The starting design is an 88-residue minibinder that lies with its first helix against homoarginine-6-hydroxylase 2-ODD-C23.2 from Arabidopsis thaliana. All structures and binding effects described here are computed, not measured.

Target sequence: MVIYHRKVVFTYVRAKRFYHFLNIEMVTDFKSLLPVIDISPLLAKCDDFDMAEDAGVVEVVGKLDRACRDVGFFYVIGHGISDDLINKVKEMTHQFFELPYEEKLKIKITPTAGYRGYQRIGVNFTSGKQDMHEAIDCYREFKQGKHGDIGKVLEGPNQWPGNPQEYKDLMEKYIKLCTDLSRNILRGISLALGGSPYEFEGKMLRDPFWVMRIIGYPGVNQENVIGCGAHTDYGLLTLINQDDDKTALQVKNVDGDWIPAIPIPGSFICNIGDMLTILSNGVYQSTLHKVINNSPKYRVCVAFFYETNFEAEVEPLDIFKEKHPRKETSQVAKRVVYGQHLINKVLTTFANLVENS

Starting binder: SEELIKQAEWLLLEVMYLIFRARMLMEQGDLEEARRLLQEATELINKAQEIVDRALKLNPDSEEAKRLLEEVKKLIDRLEQLLEEIKN

Predicted complex (target, then binder):
Amino acid sequence: MVIYHRKVVFTYVRAKRFYHFLNIEMVTDFKSLLPVIDISPLLAKCDDFDMAEDAGVVEVVGKLDRACRDVGFFYVIGHGISDDLINKVKEMTHQFFELPYEEKLKIKITPTAGYRGYQRIGVNFTSGKQDMHEAIDCYREFKQGKHGDIGKVLEGPNQWPGNPQEYKDLMEKYIKLCTDLSRNILRGISLALGGSPYEFEGKMLRDPFWVMRIIGYPGVNQENVIGCGAHTDYGLLTLINQDDDKTALQVKNVDGDWIPAIPIPGSFICNIGDMLTILSNGVYQSTLHKVINNSPKYRVCVAFFYETNFEAEVEPLDIFKEKHPRKETSQVAKRVVYGQHLINKVLTTFANLVENS
Amino acid sequence: SEELIKQAEWLLLEVMYLIFRARMLMEQGDLEEARRLLQEATELINKAQEIVDRALKLNPDSEEAKRLLEEVKKLIDRLEQLLEEIKN
């Protein structure tokens, strides 16, 4: 039995010796694996004002640059978030989605709940095809009035499950850690683009909004069930925490081939989004990805989206226009108002959800 | 309060950015421009210190304000070091 057909699932660090033996043959046969980046040298120095000169940081930055120029997806290890926390997030999410439908509906998404909450299986569509998942939508909470009339519709608290009882406290701790991790990775990405560490912490970016989608994919007995249609992410950076024993995420590489993102226990899958593409002056391109389910088992995926400031007007950063000038007519140095776009998507998604109920 | 802490954090980010740019200019030999940026950073860090001191007066137990005060001290020391390096 060839081990790679089921799951060769180890933390990259703990399985290096076993992977080295198999990797010689697997790399020869399967050269489409996503990069695995140990970011611990970056995290050790990311708060130091001389971080850019550290040899360990320089090495991580080089790997980030290569990954972001190529596929735009990579595994992150050495991130400092405990395996226990990562797994408990998924375990408690499994427990919530296993509840009777009527219990899940107690936190259903509504306008009066600020468009936060539970969505049942079958109400989301991508490119006209039904997405076979259920979800909880969460957004950064903010004080009433902070974002004016545009932000008013998204005011109010997230609707956290009351069962399991500790879900809210767990997820708020997790969100804080994901926010900090994303910022630190973006310091490495900023260096990779040739800027200071802080180019993604400028005036429009240093008070980031965030989105979290807590997603459950029901088990299926058919092949190639669409869990989530092909798309790119809108924000800066996405951290994906997914079940370890199912491969369902597929990523489109630069050759146009769909490659699997095989889960690595204890890692995050990390990818860049559309706002990072704009800010980098197109040097890093956001990547099409989809979820195709072939498993009879239920699968959980918790996606954290690190975004810009709510009010941000997003355009290419001057330093990256200078460092990476475009030789041909740019398709668009589009100025995008993040908060307006987010609210338009929220309202459109909810209107479609009600229509398809 | 929370607003003062956010103001100070944003000033510290600006200071760290100015320090990074000044160090790049020093490596390139443009010491006049580097000195100008370090002097601007010094003005900003002094402003940040005043804001952190006000935040601590309002809430002496604020762990975030205490952390920011330590970062201010580190940056002041770094700025003095860099300004001295430019003299030599």

Along helix 1, the binder's Trp10 rests on target Arg206 and Asp207, while its Leu13, Met16, Tyr17 and Phe20 follow the target loop from Gly195 to Glu201. Binder Arg23 forms a salt bridge with target Glu53, and binder Arg78, on helix 3, leans on target Phe49. Each mutant is made from the template, the best binder so far, and mutations lie in helix 1 unless stated otherwise.

Q: What comes of changing leucine 13 to tyrosine, methionine 16 to lysine and arginine 21 to glutamate?

A: Leu13 touches target Glu201, Met16 touches target Tyr198, and Arg21 has no steady partner. Computed binding goes down slightly, so the template stays. The mutant cannot be placed reliably on the target, leaving the cause open.

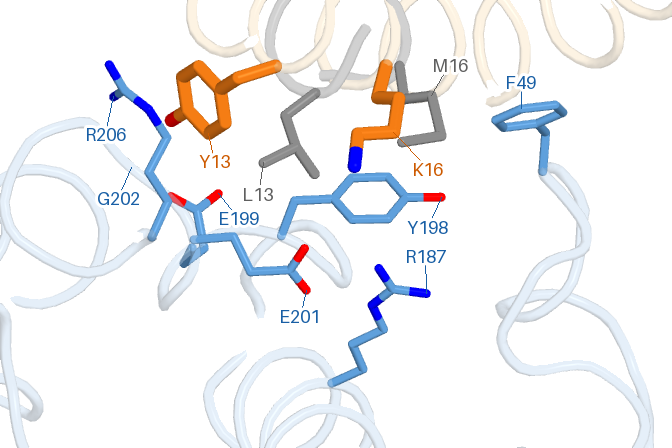
Leucine 13 to tyrosine and methionine 16 to lysine near target Tyr198 and Glu201, with old side chains gray, new ones orange and target residues blue. These views use one predicted model apiece and draw its polar contacts as dashes; the discussion ignores those that don't recur across predictions.

Q: How about methionine 16 to lysine with arginine 21 to leucine?

A: Of the old pair, only Met16 meets the target, at Tyr198. The result is a predicted gain, and this mutant becomes the template. Lys16 keeps that contact and hydrogen-bonds to the backbone of target Asp47, while Leu21 stays free. Lysine probably helps by packing like methionine while adding a hydrogen-bond donor, though neither mutation is tested alone.

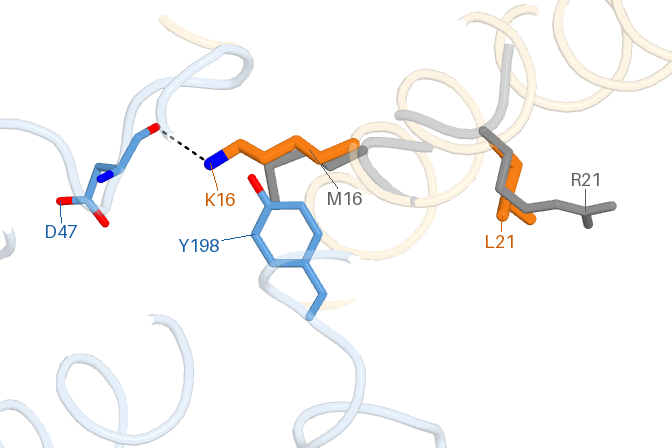
Methionine 16 to lysine and arginine 21 to leucine, with target Asp47 and Tyr198.

Q: What follows from leucine 21 to glutamate with arginine 67 to tyrosine on helix 3?

A: Neither old residue holds on to the target. Computed binding is about level, and the template is kept. The replacements find no partners either, which may be why they matter little.

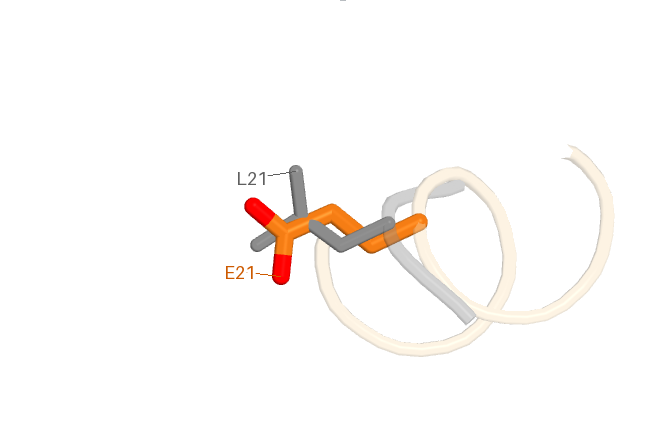
Leucine 21 to glutamate, with no target residue near enough to draw.

Q: What about phenylalanine 20 to leucine with leucine 21 to glutamate?

A: Phe20 covers target Gly195, Ser196 and Pro197, and Leu21 is unengaged. A large predicted loss leaves the template in place, and the mutant has no trustworthy pose. Since Glu21 is tolerated in the previous mutant, suspicion falls on Leu20, whose branched chain may cover this loop less well than a flat ring.

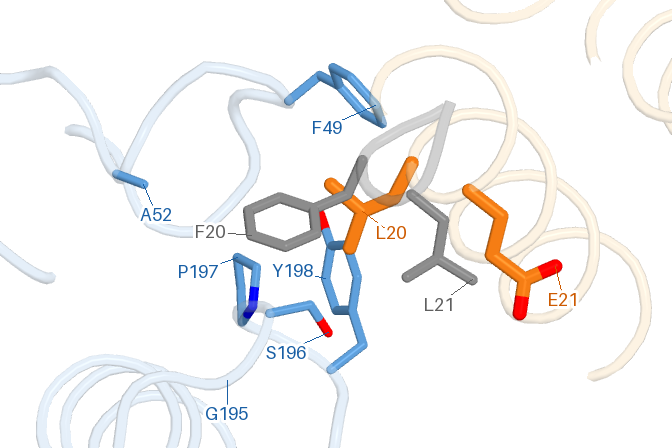
Phenylalanine 20 to leucine and leucine 21 to glutamate, beside target Gly195, Ser196 and Pro197.

Q: How does tyrosine 17 to phenylalanine fare with leucine 21 to glutamate?

A: Tyr17 lies against target Ser196, while Leu21 has no lasting contact. Computed binding goes down, and the mutant is dropped. Phe17 settles on target Tyr198, Glu199 and Gly202 instead, and Glu21 stays free. Tyrosine's hydroxyl may help position the ring along this polar loop.

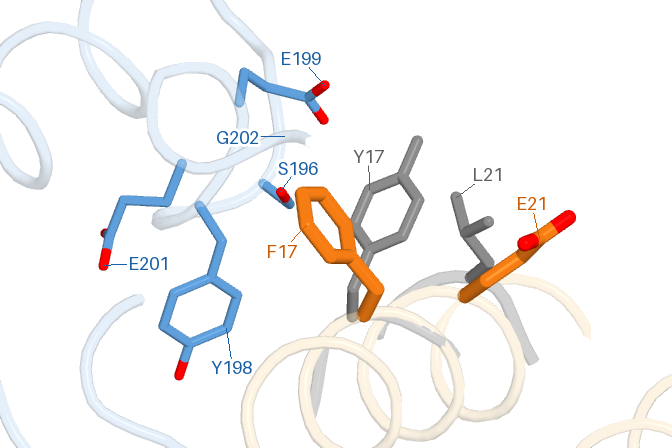
Tyrosine 17 to phenylalanine and leucine 21 to glutamate, with target Ser196, Tyr198 and Glu199.

Q: What does leucine 21 to tryptophan do?

A: Leu21 makes no steady target contact. Computed binding goes up sharply, giving a new template. Trp21 reaches target Gly195, Ser196 and Ile319, and binder Lys16 now also touches target Phe49. The broad ring probably buries surface that leucine cannot reach.

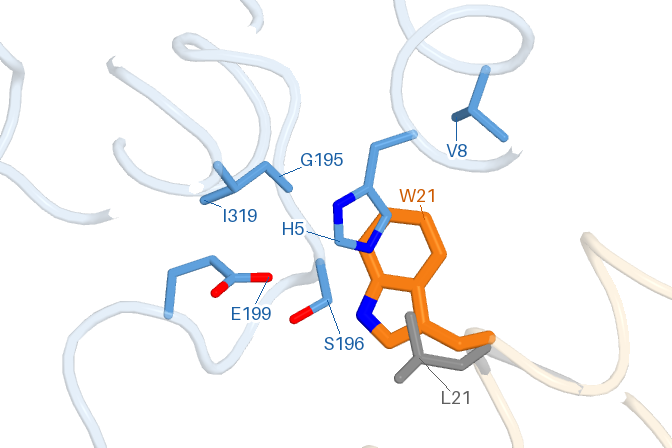
Leucine 21 to tryptophan near target Gly195, Ser196 and Ile319, with the old binder laid onto the new pose.

Q: What happens with phenylalanine 20 to tryptophan and tryptophan 21 to glutamate?

A: Phe20 sits on target Ser196 and Pro197, and Trp21 on target Gly195, Ser196 and Ile319. There is a slight predicted loss, so the template stands. Glu21 loses those contacts, but Trp20 keeps phenylalanine's and adds target Ala52. Target Phe49 trades binder Lys16 for Ile19 and Arg23, and binder Arg78 pairs with target Asp50. These additions may offset much of the cost of losing Trp21.

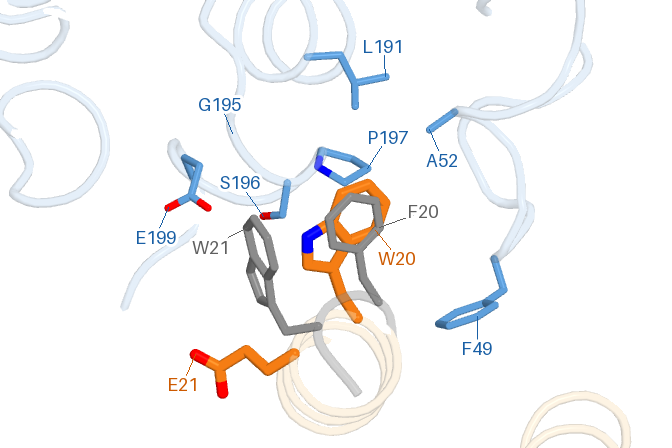
Phenylalanine 20 to tryptophan and tryptophan 21 to glutamate, with target Ala52, Ser196 and Pro197.

Q: And glutamate 9 to aspartate with tryptophan 21 to glutamate?

A: Glu9 has no regular partner, whereas Trp21 spans target Gly195, Ser196 and Ile319. Computed binding goes down steeply, and neither mutation is kept. Neither new residue engages the target, and binder Lys16 leaves target Phe49. Removing the ring is the likelier cause.

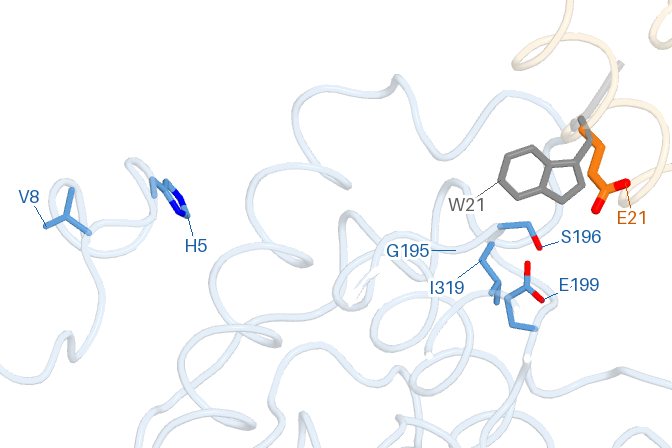
Tryptophan 21 to glutamate, beside target Gly195, Ser196 and Ile319.

Q: What is the effect of lysine 6 to glutamate with tryptophan 21 to glutamate?

A: Lys6 lacks a stable contact, and Trp21 occupies its patch by target Ser196. The predicted loss is large, and the template remains. No dependable pose emerges, although the result fits a cost for losing Trp21.

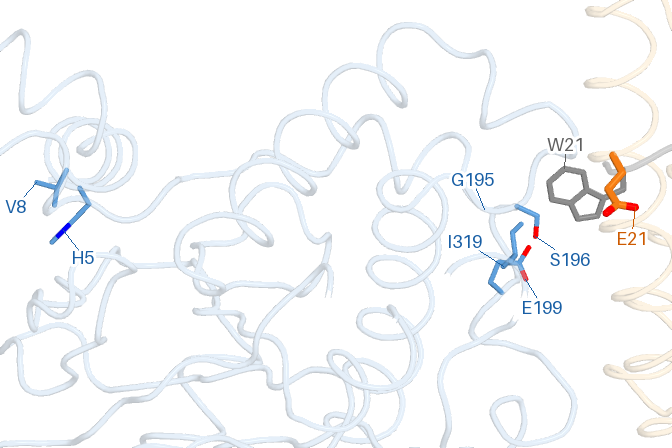
Tryptophan 21 to glutamate, with target Ser196, Glu199 and Ile319.

Q: How about tryptophan 21 to glutamate with glutamine 81 to arginine on helix 3?

A: Trp21 holds the same patch, while Gln81 is unengaged. This mutant is discarded after another large predicted loss. Neither replacement finds a partner; binder Leu13 gains target Arg206, and binder Lys16 loses target Phe49. Three steep drops sharing one mutation point to the missing tryptophan.

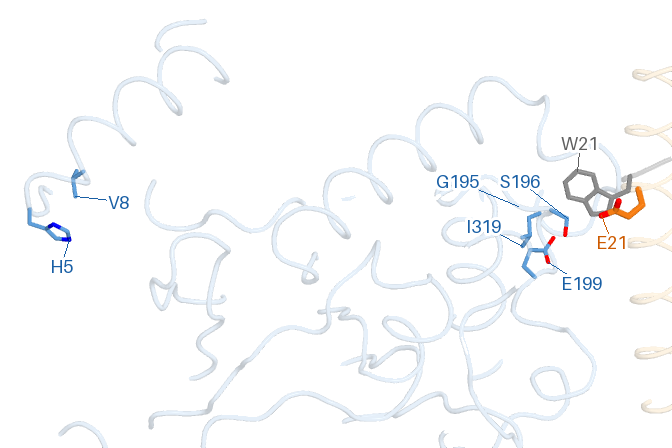
Tryptophan 21 to glutamate, near target Gly195, Ser196 and Ile319.

Q: What does glutamate 14 to aspartate do?

A: Glu14 only grazes target Arg206. Computed binding goes up, and Asp14 enters the template. It forms a salt bridge with that arginine, although binder Lys16 slips off target Phe49. With the charge unchanged, the shorter side chain probably places its carboxylate better.

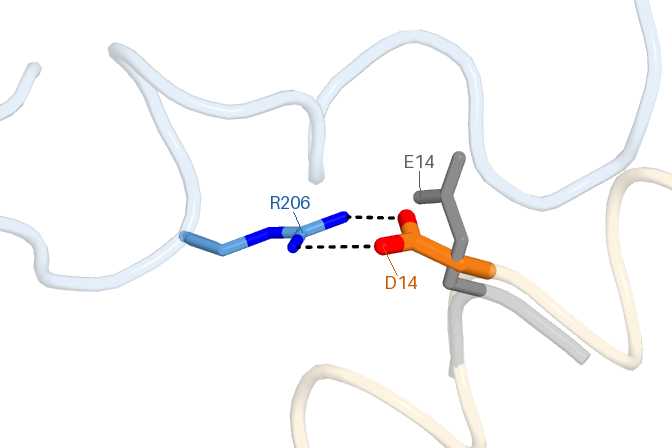
Glutamate 14 to aspartate, beside target Arg206.

Q: What comes of combining glutamate 9 to aspartate, phenylalanine 20 to tryptophan, tryptophan 21 to tyrosine and, on helix 3, leucine 75 to alanine?

A: Glu9 is free, Phe20 covers target Gly195 through Pro197, Trp21 meets target Gly195, Ser196 and Ile319, and Leu75 touches target Phe49. A slight predicted gain carries all four mutations into the template.

Trp20 contacts target Ala52, Leu191, Ser196 and Pro197. Tyr21 rests on target Ser196 and hydrogen-bonds to target Glu199. Asp9 stays free, and Ala75 hardly reaches target Phe49. Binder Ile19 now packs against that phenylalanine, and binder Arg23 hydrogen-bonds to its backbone. However, binder Tyr17 loses target Ser196 and Tyr198, and binder Lys6 nears the like-charged target Lys146. The new contacts may narrowly outweigh these costs, but no single mutation can be credited.

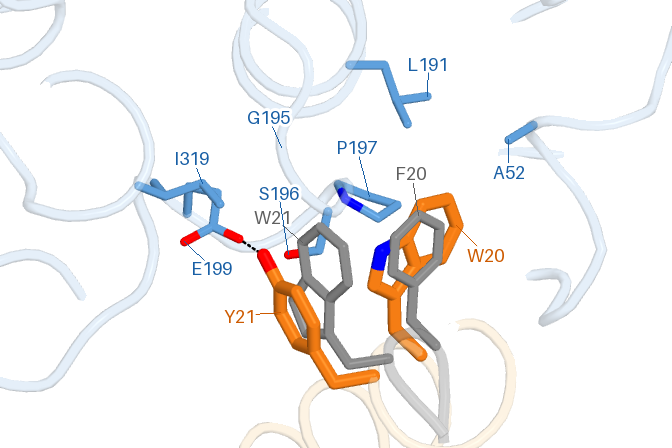
Phenylalanine 20 to tryptophan and tryptophan 21 to tyrosine, with target Ala52, Leu191, Ser196 and Glu199.

Q: What about leucine 13 to isoleucine with glutamate 27 to arginine?

A: Leu13 lies on target Tyr198, Glu201 and Arg206, while Glu27 faces the similarly negative target Glu53. Computed binding hardly moves, and the template stays. Arg27 forms a salt bridge with target Glu53, as does binder Asp9 with target Arg183, and binder Trp10 and Lys16 gain hydrogen bonds to the target backbone. Yet Ile13 only brushes the surface, and binder Trp20 loses target Ala52 and Leu191. Looser packing may cancel the polar gains.

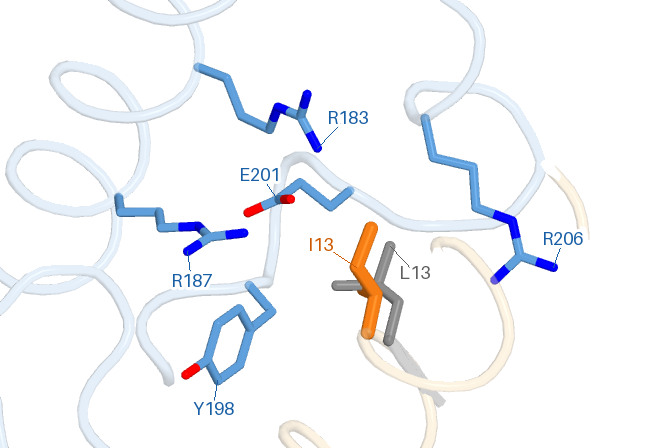
Leucine 13 to isoleucine, among target Tyr198, Glu201 and Arg206.

Q: What follows from tryptophan 20 to phenylalanine, glutamate 27 to arginine and, on helix 3, glutamine 81 to arginine?

A: Trp20 touches target Ala52, Leu191, Ser196 and Pro197, Glu27 sits near target Glu53, and Gln81 is free. With no clear predicted change, the template holds. Phe20 covers target Gly195 through Pro197, Arg27 pairs with target Glu53, and Arg81 finds no partner. Binder Lys16 bonds to the backbone of target Asp47, and binder Tyr17 regains target Tyr198. These contacts may balance the smaller ring, or each change may matter little.

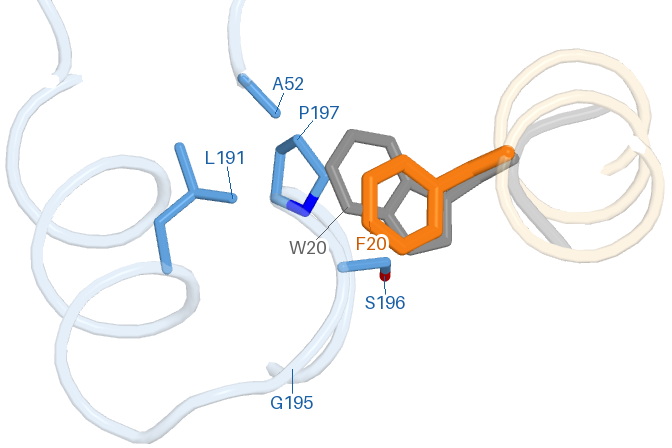
Tryptophan 20 to phenylalanine, with target Ala52, Leu191 and Pro197.

Q: How does lysine 16 to arginine fare with tryptophan 20 to phenylalanine?

A: Lys16 leans on target Tyr198 near the positive target Arg187, and Trp20 reaches from target Pro197 to Ala52 and Leu191. Computed binding stays about the same, so neither mutation is adopted. Arg16 touches target Asp47, Phe49 and Tyr198, hydrogen-bonding to the aspartate's backbone. Phe20 keeps only target Ser196 and Pro197, while binder Tyr17 recovers target Tyr198. Contact seems to be redistributed without net benefit.

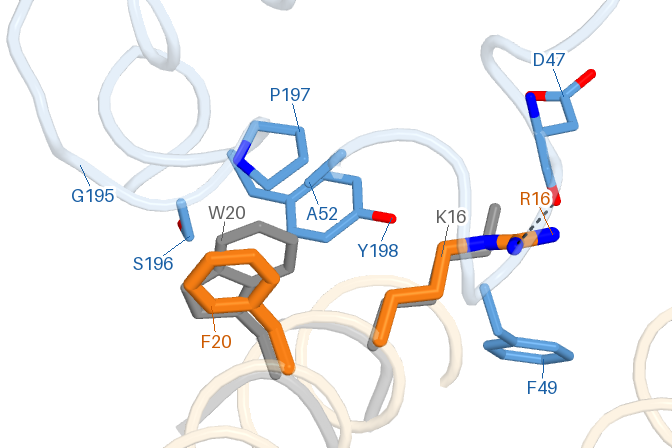
Tryptophan 20 to phenylalanine and lysine 16 to arginine, with target Asp47, Phe49, Pro197 and Tyr198.

Q: What happens with leucine 13 to isoleucine, valine 15 to isoleucine and tryptophan 20 to phenylalanine?

A: Leu13 meets target Tyr198, Glu201 and Arg206, Val15 is unengaged, and Trp20 covers the patch around target Pro197. Predicted binding is essentially unchanged, and the template is retained. Ile13 makes only glancing contacts, Ile15 stays free, and Phe20 lies along target Gly195 through Pro197. Binder Arg23 loses its backbone bond to target Phe49, binder Lys16 gains one to target Asp47, and binder Tyr17 returns to target Tyr198. These small shifts plausibly even out.

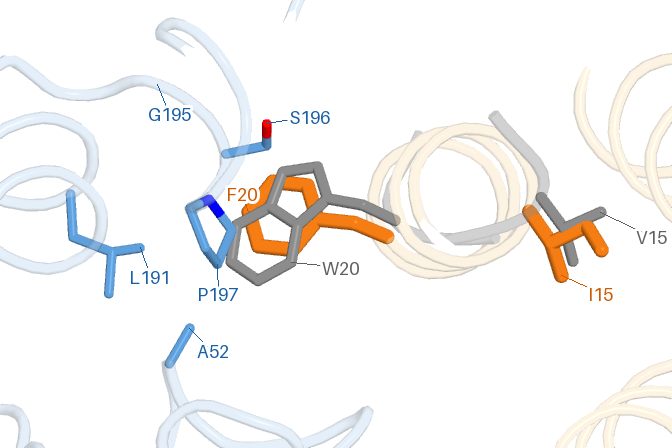
Tryptophan 20 to phenylalanine and valine 15 to isoleucine, with target Gly195, Ser196 and Pro197.

The best design overall is the twelfth mutant, a large predicted gain over the start with a confidently modelled interface. Its new residues are Asp9, Asp14, Lys16, Trp20, Tyr21 and Ala75.

Final binder: SEELIKQADWLLLDVKYLIWYARMLMEQGDLEEARRLLQEATELINKAQEIVDRALKLNPDSEEAKRLLEEVKKAIDRLEQLLEEIKN

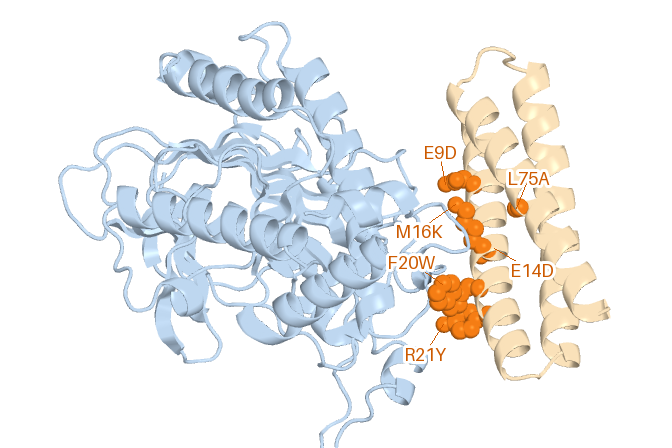
The whole final complex, with the target pale blue, the binder pale orange and side chains that differ from the start as orange spheres.

Against this target, the predictions favor a helix with aromatic side chains at binder positions 20 and 21, covering the target loop around Ser196. Phenylalanine or tryptophan suits position 20. At 21, tryptophan brings a large predicted gain alone, and tyrosine serves alongside other mutations. The predictions also favor aspartate at 14, facing target Arg206, and probably a long, positive side chain at 16, beside target Tyr198.

Binder Trp10 and Leu13 supply further packing near target Arg206, while binder Ile19, Arg23 and Arg78 engage target Phe49, the arginines also pairing with nearby acids. Relieving the charge repulsion at binder position 27 brings no net predicted gain in the combinations tried. The changes to avoid, each inferred from combined mutations, are leucine at 20, glutamate in place of the ring at 21 and, less certainly, phenylalanine in place of tyrosine at 17.